# Engineering a nanobody against a Campylobacter DUF2442 protein

The target was a DUF2442 domain-containing protein from *Campylobacter*.

Target sequence: MFCKITSVKALENYTLLIGFDDGKKFIYDILSLCEKFEVFRDLKTIKGLFKQVKIEPKGYALSWNSSIDISADEIYFGDTTKFVGG

Starting nanobody, numbered sequentially along the chain: QVQLQESGGGSVQPGGSLTLSCAASGYDDNIVFSGWFRQAPGKENEGVAAISRKNGITTYADSVKGRFTISRDNAKDTVYLRMNSLKPEDTAIYYCASSEKGGTTRARLKYWGQGTQVTVSS

Predicted starting complex, target first:
Amino acid sequence: MFCKITSVKALENYTLLIGFDDGKKFIYDILSLCEKFEVFRDLKTIKGLFKQVKIEPKGYALSWNSSIDISADEIYFGDTTKFVGG
Amino acid sequence: QVQLQESGGGSVQPGGSLTLSCAASGYDDNIVFSGWFRQAPGKENEGVAAISRKNGITTYADSVKGRFTISRDNAKDTVYLRMNSLKPEDTAIYYCASSEKGGTTRARLKYWGQGTQVTVSS
């Protein structure tokens, strides 16, 4: 594992503002994953769940519950990741 | 089927250089990044360097920053690790690995090469 998340904020339209320990910040759009992969579908269908995102204790992942998580590396290197500062 | 093959390992003296290659076949649209990992005797596997498949963003372990450079040749689906200023503590088996989209933390690094030995000793 490479990338460590230090901050996360849920925005509108299944978008996350994410800060990493290298000082970089990204906007990450997870909507395509919610539509493509069954494990993420509940983020769209369960009211309020998307906003409950948490940083895992070591910072190498985000989670919404025990069944739904995503690695920091997938976000950092992801197709829908947009650099916005740092 | 995705297959990864490392090459370029060997023995060098401290201060020397090596370049590792990771040739991939069978990639699909779900591959997010490729990286180099290493395991020294008695130690846990650690990430060394990684590069995004599509936008070329890179990251490095602190222990190798300034000495190692990861790069890729998109036409050949090949990732390189140029290692300069090698130290005895860089001695390890180096593995190439790739990650897929939509994985939980359990399935994060799905595809692995067989490993290549790098030995740095005087």
């Amino acid at each position: 594992m490479f990338c460590k998340i230090t901050s996360v904020k849920a925005l509108e339209n299944y978008t996350l503002l994410i800060g990493f320990d290298d000082g970089k910040k990204f906007i990450y759009d997870i909507l395509s994953l919610c539509e493509k992969f069954e494990v993420f579908r509940d983020l769209k269908t369960i009211k309020g769940l998307f906003k409950q995102v948490k940083i895992e204790p070591k910072g190498y992942a985000l989670s919404w519950n025990s069944s739904i998580d995503i690695s920091a590396d997938e976000i950092y290197f992801g197709d829908t990741t947009k650099f916005v500062g740092g | 089927q995705v297959q990864l093959q490392e090459s370029g390992g060997g023995s060098v003296q401290p201060g020397g250089s090596l370049t590792l290659s990771c040739a991939a076949s069978g990639y699909d649209d779900n591959i997010v990044f490729s990286g180099w990992f290493r395991q020294a005797p008695g130690k846990e596997n650690e990430g060394v360097a990684a590069i995004s498949r599509k936008n070329g963003i890179t990251t490095y372990a602190d222990s190798v920053k300034g000495r190692f450079t990861i790069s890729r040749d998109n036409a050949k689906d090949t990732v390189y690790l140029r290692m300069n200023s090698l130290k005895p503590e860089d001695t390890a088996i180096y593995y190439c690995a790739s990650s897929e989209k939509g994985g939980t933390t359990r399935a994060r690094l799905k595809y692995w090469g067989q490993g290549t030995q790098v030995t740095v000793s005087s």

All structures and changes in binding described here were computed, and none was checked by experiment.

## 1. S52T

S52T, in CDR2, underperformed the starting nanobody by a wide margin in silico. The serine had rested against target F77 and hydrogen-bonded to its backbone, but with threonine the complex could not be modelled reliably. Threonine keeps the hydroxyl and adds a methyl branch, so the site probably lacked room. The starting sequence remained the working design.

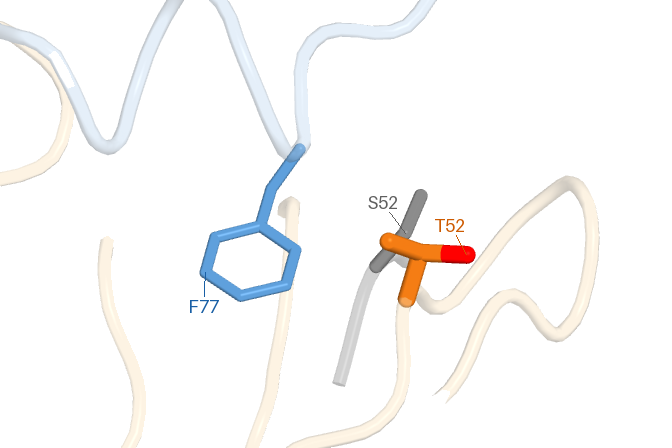
S52T beside target F77, with the old side chain in gray, the new one in orange and target residues in blue. In every panel, a dashed line is a polar contact in that particular model; the discussion ignores those that don't recur across predictions.

## 2. G103D

The CDR3 change G103D was predicted to destabilize the complex and was dropped. The glycine had grazed target D69 and E74. Aspartate only brushed E74, and binder R108 lost its packing against target S71. A carboxylate was probably unwelcome so near those acidic target residues.

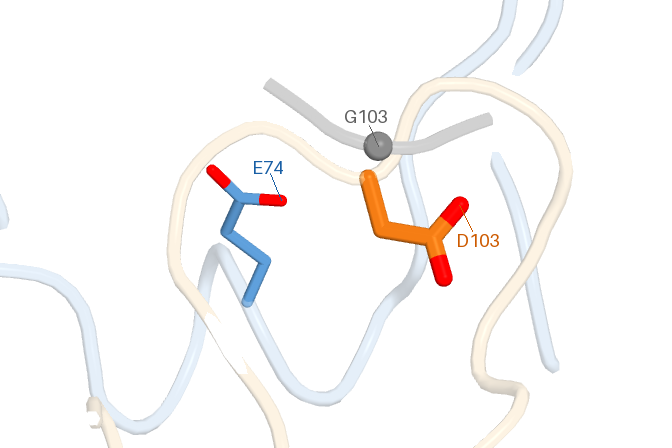
G103D and target E74.

## 3. I51S/G102W

I51S/G102W severely underperformed in silico and was discarded. In CDR2, I51 had made only glancing contact with target F77, while the backbone of G102 in CDR3 had hydrogen-bonded to target E74. The variant gave no dependable binding geometry. Tryptophan may have crowded the interface, or serine may have weakened the nanobody's own hydrophobic packing; the effects could not be separated.

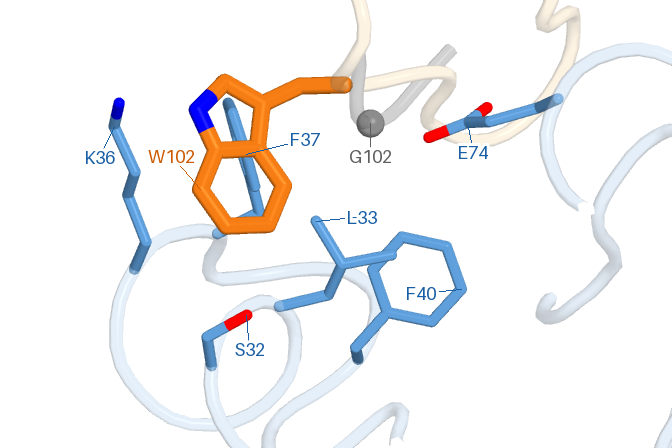
G102W, laid onto the earlier design's pose, with target L33, K36, F37, F40 and E74.

## 4. D28I

In CDR1, D28I underperformed the working design in silico and was not kept. The aspartate had no consistent contact with the target, yet the isoleucine variant could not be placed with confidence. The contacts did not explain this result, although an effect on the shape of CDR1 was possible.

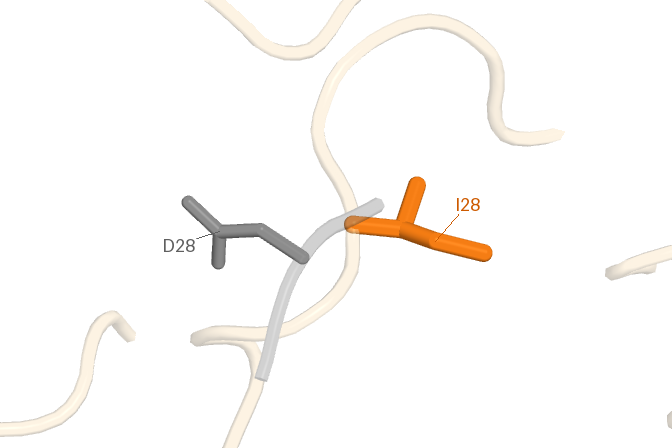
D28I, with no target residue close enough to be drawn.

## 5. S52G/K110Y

S52G/K110Y was predicted to stabilize the complex and became the working design. Glycine gave up the serine's hydrogen bond and most of its contact with target F77. In CDR3, K110 had made no lasting target contact, whereas tyrosine hydrogen-bonded to target D73.

Nearby, binder N55 settled against target F77 and bonded to the backbone of target Y76, and binder I57 reached target K24. Packing was lost between binder F33 and target F2, and between binder R108 and target S71. The tyrosine's new bond and a resettled CDR2 were both plausible sources of the gain.

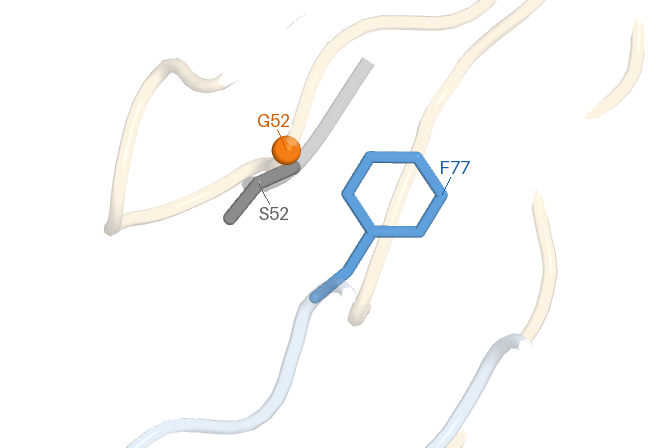
S52G and target F77.

## 6. V32G/G52N

A large destabilization was predicted for V32G/G52N, which was rejected. V32, in CDR1, had lain against target F77, and glycine left that contact empty. Asparagine at 52 both touched F77 and bonded to its backbone, but binder N55 lost its contacts with target Y76 and F77, and binder K54 no longer packed against target D79. Restoring a hydrogen bond at 52 was therefore not enough. The missing hydrophobic side chain, a crowded CDR2 or both may have been responsible.

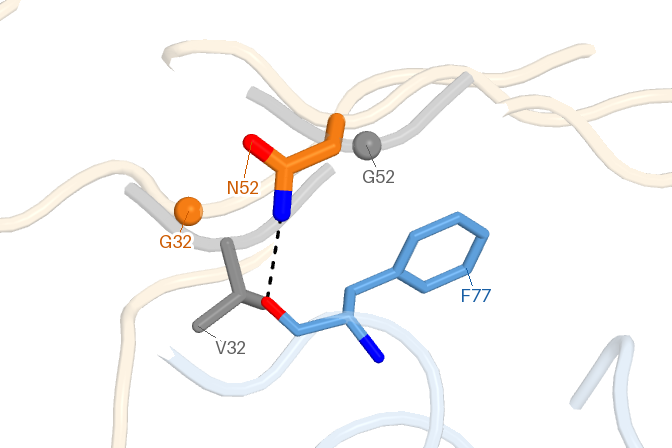
G52N and V32G with target F77.

## 7. I57R

The single CDR2 change I57R outperformed the working design in silico and was carried forward. Isoleucine had contacted target K24, F26 and Y76. Arginine kept the F26 and Y76 contacts, reached F77, and hydrogen-bonded to the target backbone at Y76 and T81. Binder N55 shifted its bonding to the backbone of target F77 and G78, and binder F33 regained target F2, although binder G103 lost a backbone bond to target E74.

Arginine seemed to suit this site because its long stem could lie along aromatic rings while its guanidinium tip donated hydrogen bonds to backbone carbonyls.

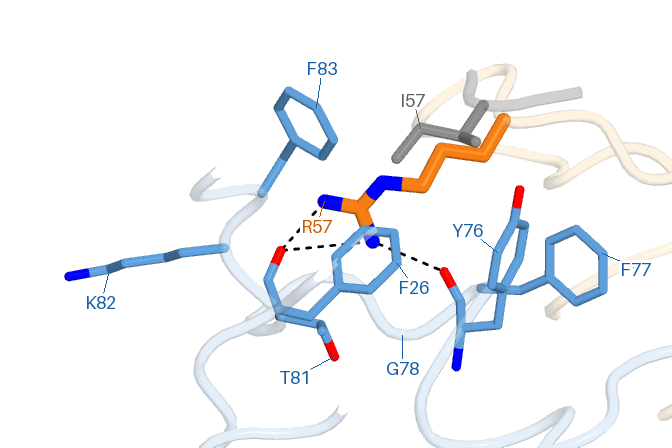
I57R with target F26, Y76, F77, G78 and T81.

## 8. A50V

A50V, in CDR2, was predicted to destabilize the complex strongly and was set aside. Valine touched target F2 and F77, just as alanine had. Around it, however, binder F33 and framework residue F37 both lost target F2, and binder T58 lost its backbone bond to target Y76. New contacts from binder N55, T59 and K101 did not compensate. Alanine probably already filled the available space, so a branched side chain pushed the neighbouring rings apart.

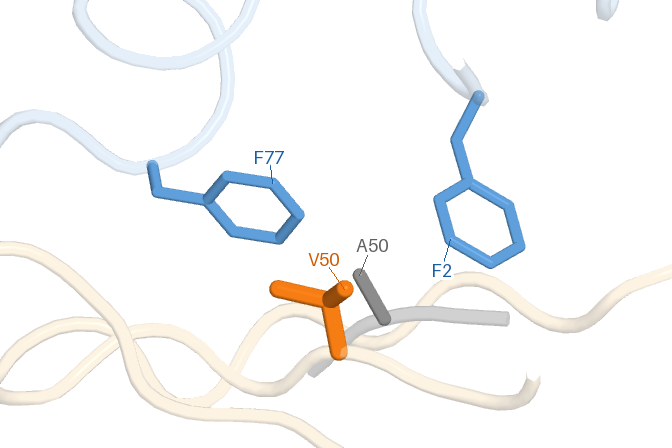
A50V with target F2 and F77.

## 9. A50W/G102Y

A50W/G102Y fell far short of the working design in silico and was not retained. Tryptophan still met target F2 and F77, but binder F37 lost F2, as it had with valine at 50. Tyrosine at 102 forfeited the glycine's backbone bond to target E74 and only skimmed target F37 and E74. Binder R57 exchanged its contact with target F77 for bonds to target T80, and the salt bridge from binder K54 to target D79 disappeared. Either large ring could have disturbed the fit.

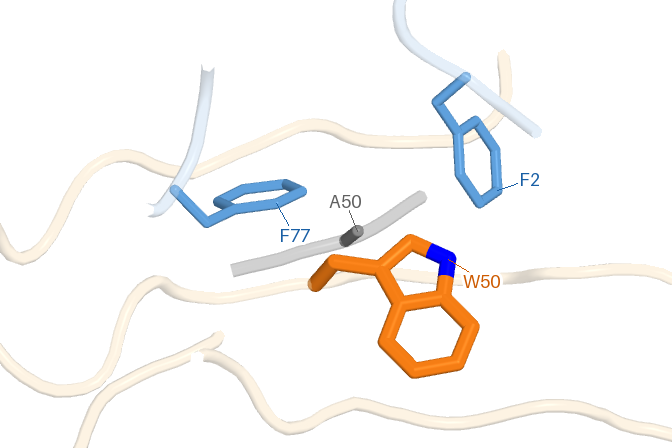
A50W with target F2 and F77.

## 10. F33K/G52P

F33K/G52P was predicted to be strongly destabilizing and was abandoned. F33, in CDR1, had nestled against target F2, D73 and F77, while G52 had lightly touched F77. No trustworthy arrangement of the complex emerged afterwards. Lysine would have brought a charge into an aromatic cluster, and proline would have constrained the CDR2 backbone; either might have been enough.

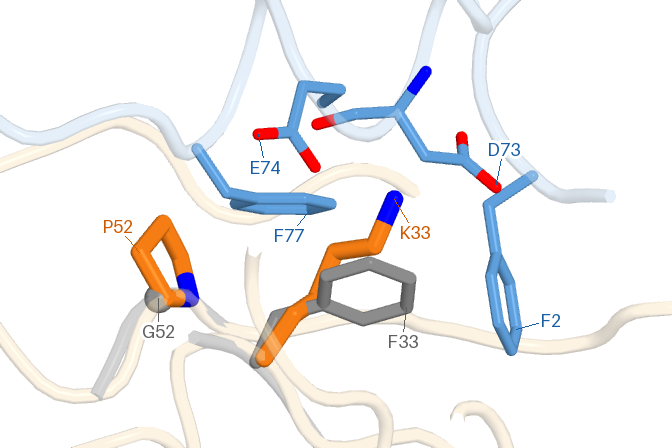
F33K and G52P, laid onto the earlier design's pose, with target F2, D73, E74 and F77.

## 11. A50T/G52K

The paired CDR2 changes A50T/G52K also underperformed heavily in silico, leaving the working design unchanged. Alanine had contacted target F2 and F77, and glycine had sat at the edge of F77, but the variant could not be positioned reliably. Threonine is branched like the valine tried at 50, and lysine is much longer than glycine. Crowding around target F77 was a reasonable explanation, though neither change was tested alone.

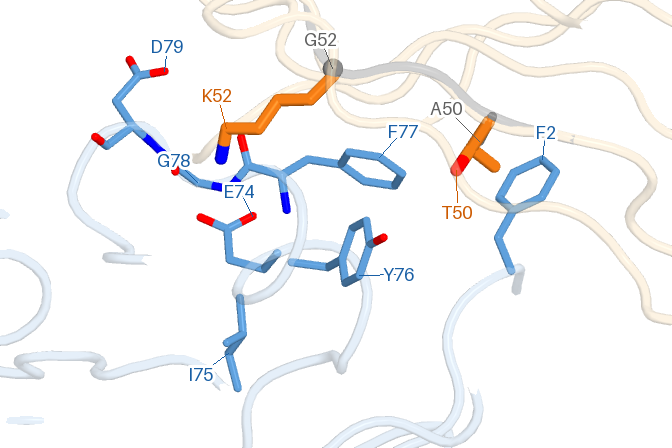
A50T and G52K, laid onto the earlier design's pose, with target F2, E74, Y76, F77 and D79.

## 12. F33A

On its own, F33A produced a large predicted destabilization and was rejected. Phenylalanine had spanned target F2, D73 and F77, whereas alanine reached only F77. Binder Y110 picked up target M1 and F2, but binder N55, T59 and T105 lost contacts with target G78, C3 and I70, respectively. The ring appeared to anchor the interface, with its removal felt in both CDR2 and CDR3.

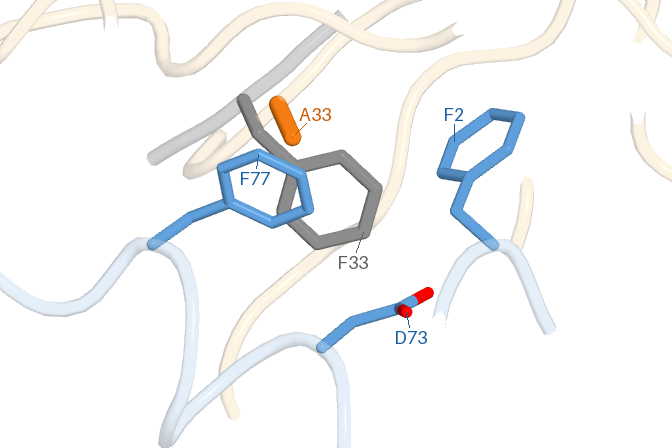
F33A with target F2, D73 and F77.

## 13. T104E

T104E, in CDR3, underperformed in silico and was dropped. Threonine had leaned against target F40, while glutamate made only faint contact with target V39, S67 and D69. The adjacent binder T105 lost packing and a hydrogen bond with D69. As with G103D, the added negative charge was probably repelled by the acidic target surface, and here it also cost a contact with an aromatic ring.

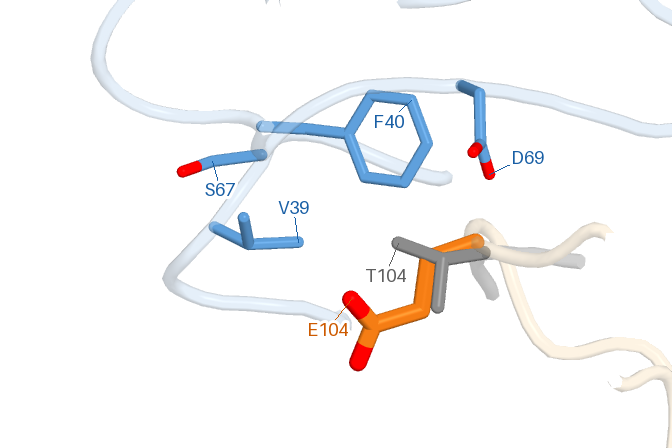
T104E with target V39, F40, S67 and D69.

## 14. V32L/G52S

V32L/G52S outperformed the working design in silico and replaced it. Valine had contacted only target F77, whereas the longer leucine covered both E74 and F77 on the same target helix. Serine, the original residue at 52, fitted more closely against F77 than glycine had, though without its former hydrogen bond. Binder N55 and R57 relinquished contacts with F77, and binder T105 lost target I70. Modest extra volume around F77 may have improved the fit, but neither change could be credited alone.

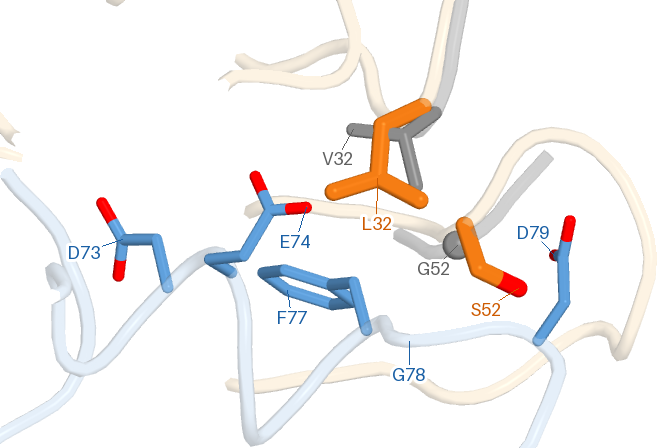
V32L and G52S with target D73, E74, F77, G78 and D79.

## 15. N55R/R108T

N55R/R108T performed about as well as the working design in silico and was not adopted. In CDR2, arginine kept the asparagine's bond to the backbone of target G78, added backbone bonds to target D79 and T81, and lay against D79. In CDR3, threonine gave up R108's hydrogen bond to target S71 and salt bridge to target E74, while binder G103 gained a backbone bond to E74. The changes may have offset each other, or both may have mattered little.

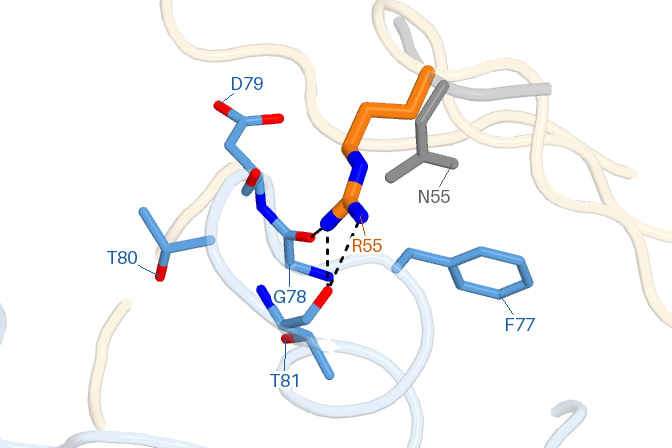
N55R with target F77, G78, D79, T80 and T81.

## 16. L32H/G103L

L32H/G103L was predicted to destabilize the complex sharply and was discarded. Histidine stayed against target F77 and bonded to its backbone, replacing leucine's packing on target E74 with a hydrogen bond. At 103, where glycine had made only light contacts, leucine pressed against target L33, F37, F40 and E74 and formed a backbone bond with target S71.

Despite these additions, binder N55 and R57 lost their bonds to the target backbone at G78 and T81. The contacts did not readily explain so large a setback. Burying a polar histidine or losing glycine's flexibility might have contributed.

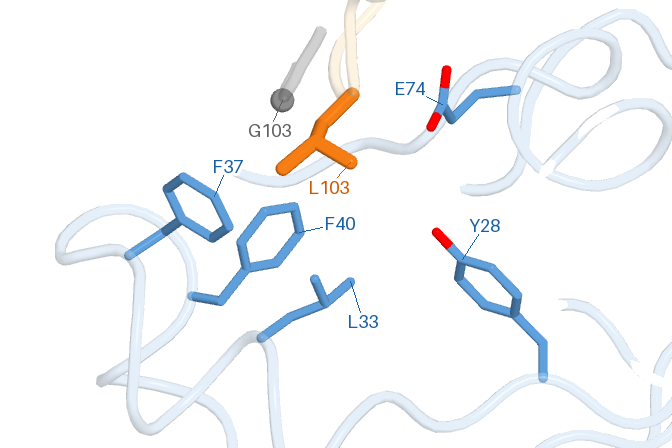
G103L with target Y28, L33, F37, F40 and E74.

## 17. R108L

R108L left the predicted stability essentially unchanged, so the working design was kept. Leucine only brushed target S71 and E74, losing the arginine's hydrogen bond and salt bridge. Meanwhile, binder G103 bonded to E74 through its backbone and binder N30 bonded to target K36. The salt bridge thus seemed dispensable, perhaps because E74 found another partner, as it had in the variant carrying R108T.

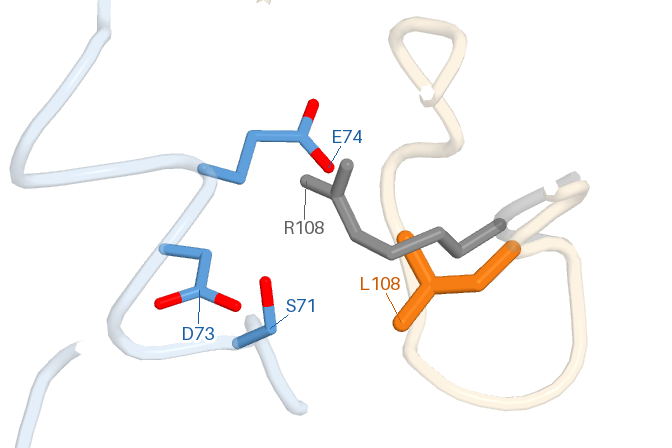
R108L with target S71, D73 and E74.

## The final design and what the target favored

The best design overall was variant 14, which far outperformed the starting nanobody in silico and had a confidently modelled interface. It carried V32L, I57R and K110Y, with position 52 restored to serine.

Final sequence: QVQLQESGGGSVQPGGSLTLSCAASGYDDNILFSGWFRQAPGKENEGVAAISRKNGRTTYADSVKGRFTISRDNAKDTVYLRMNSLKPEDTAIYYCASSEKGGTTRARLYYWGQGTQVTVSS

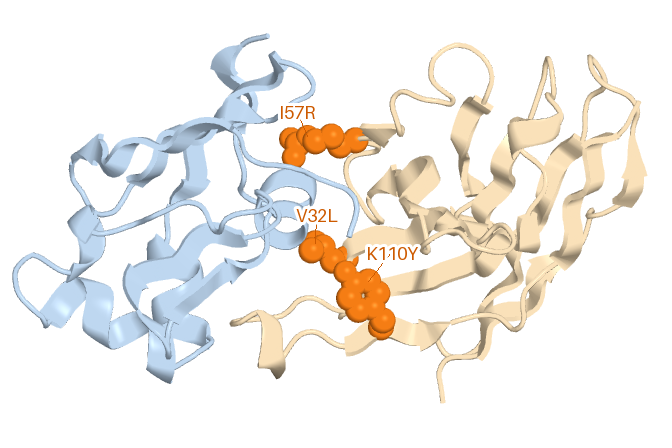
The final complex, with the target in pale blue, the binder in pale orange and side chains that differ from the start as orange spheres.

The predictions favored a close hydrophobic fit around target F2 and F77. On the binder, this meant an aromatic ring at 33, supported by framework F37, and an aliphatic side chain at 32, with leucine in the best design. Small residues were preferred beside them: alanine at 50, and serine or glycine at 52.

At the edge of this cluster, the clearest single predicted gain came from arginine at 57, which combined packing against target F26 and Y76 with hydrogen bonds to the target backbone. Binder K54 and K101 paired with target D79, though neither was varied. Along CDR3, the predictions favored glycines at 102 and 103 and uncharged T104 against target F40, with T105 bonding to target D69. Position 108 tolerated substitution, while Y110 entered in an improved variant but held no steady contact in the final model.

The predictions argued against larger or branched residues at 50 and 52, removal of the ring at 33, and acidic residues at 103 or 104. Variants with bulky replacements for the CDR3 glycines also fared badly, though each carried a second change. Added contacts alone were a poor guide, since several variants gained them while disturbing the fit elsewhere.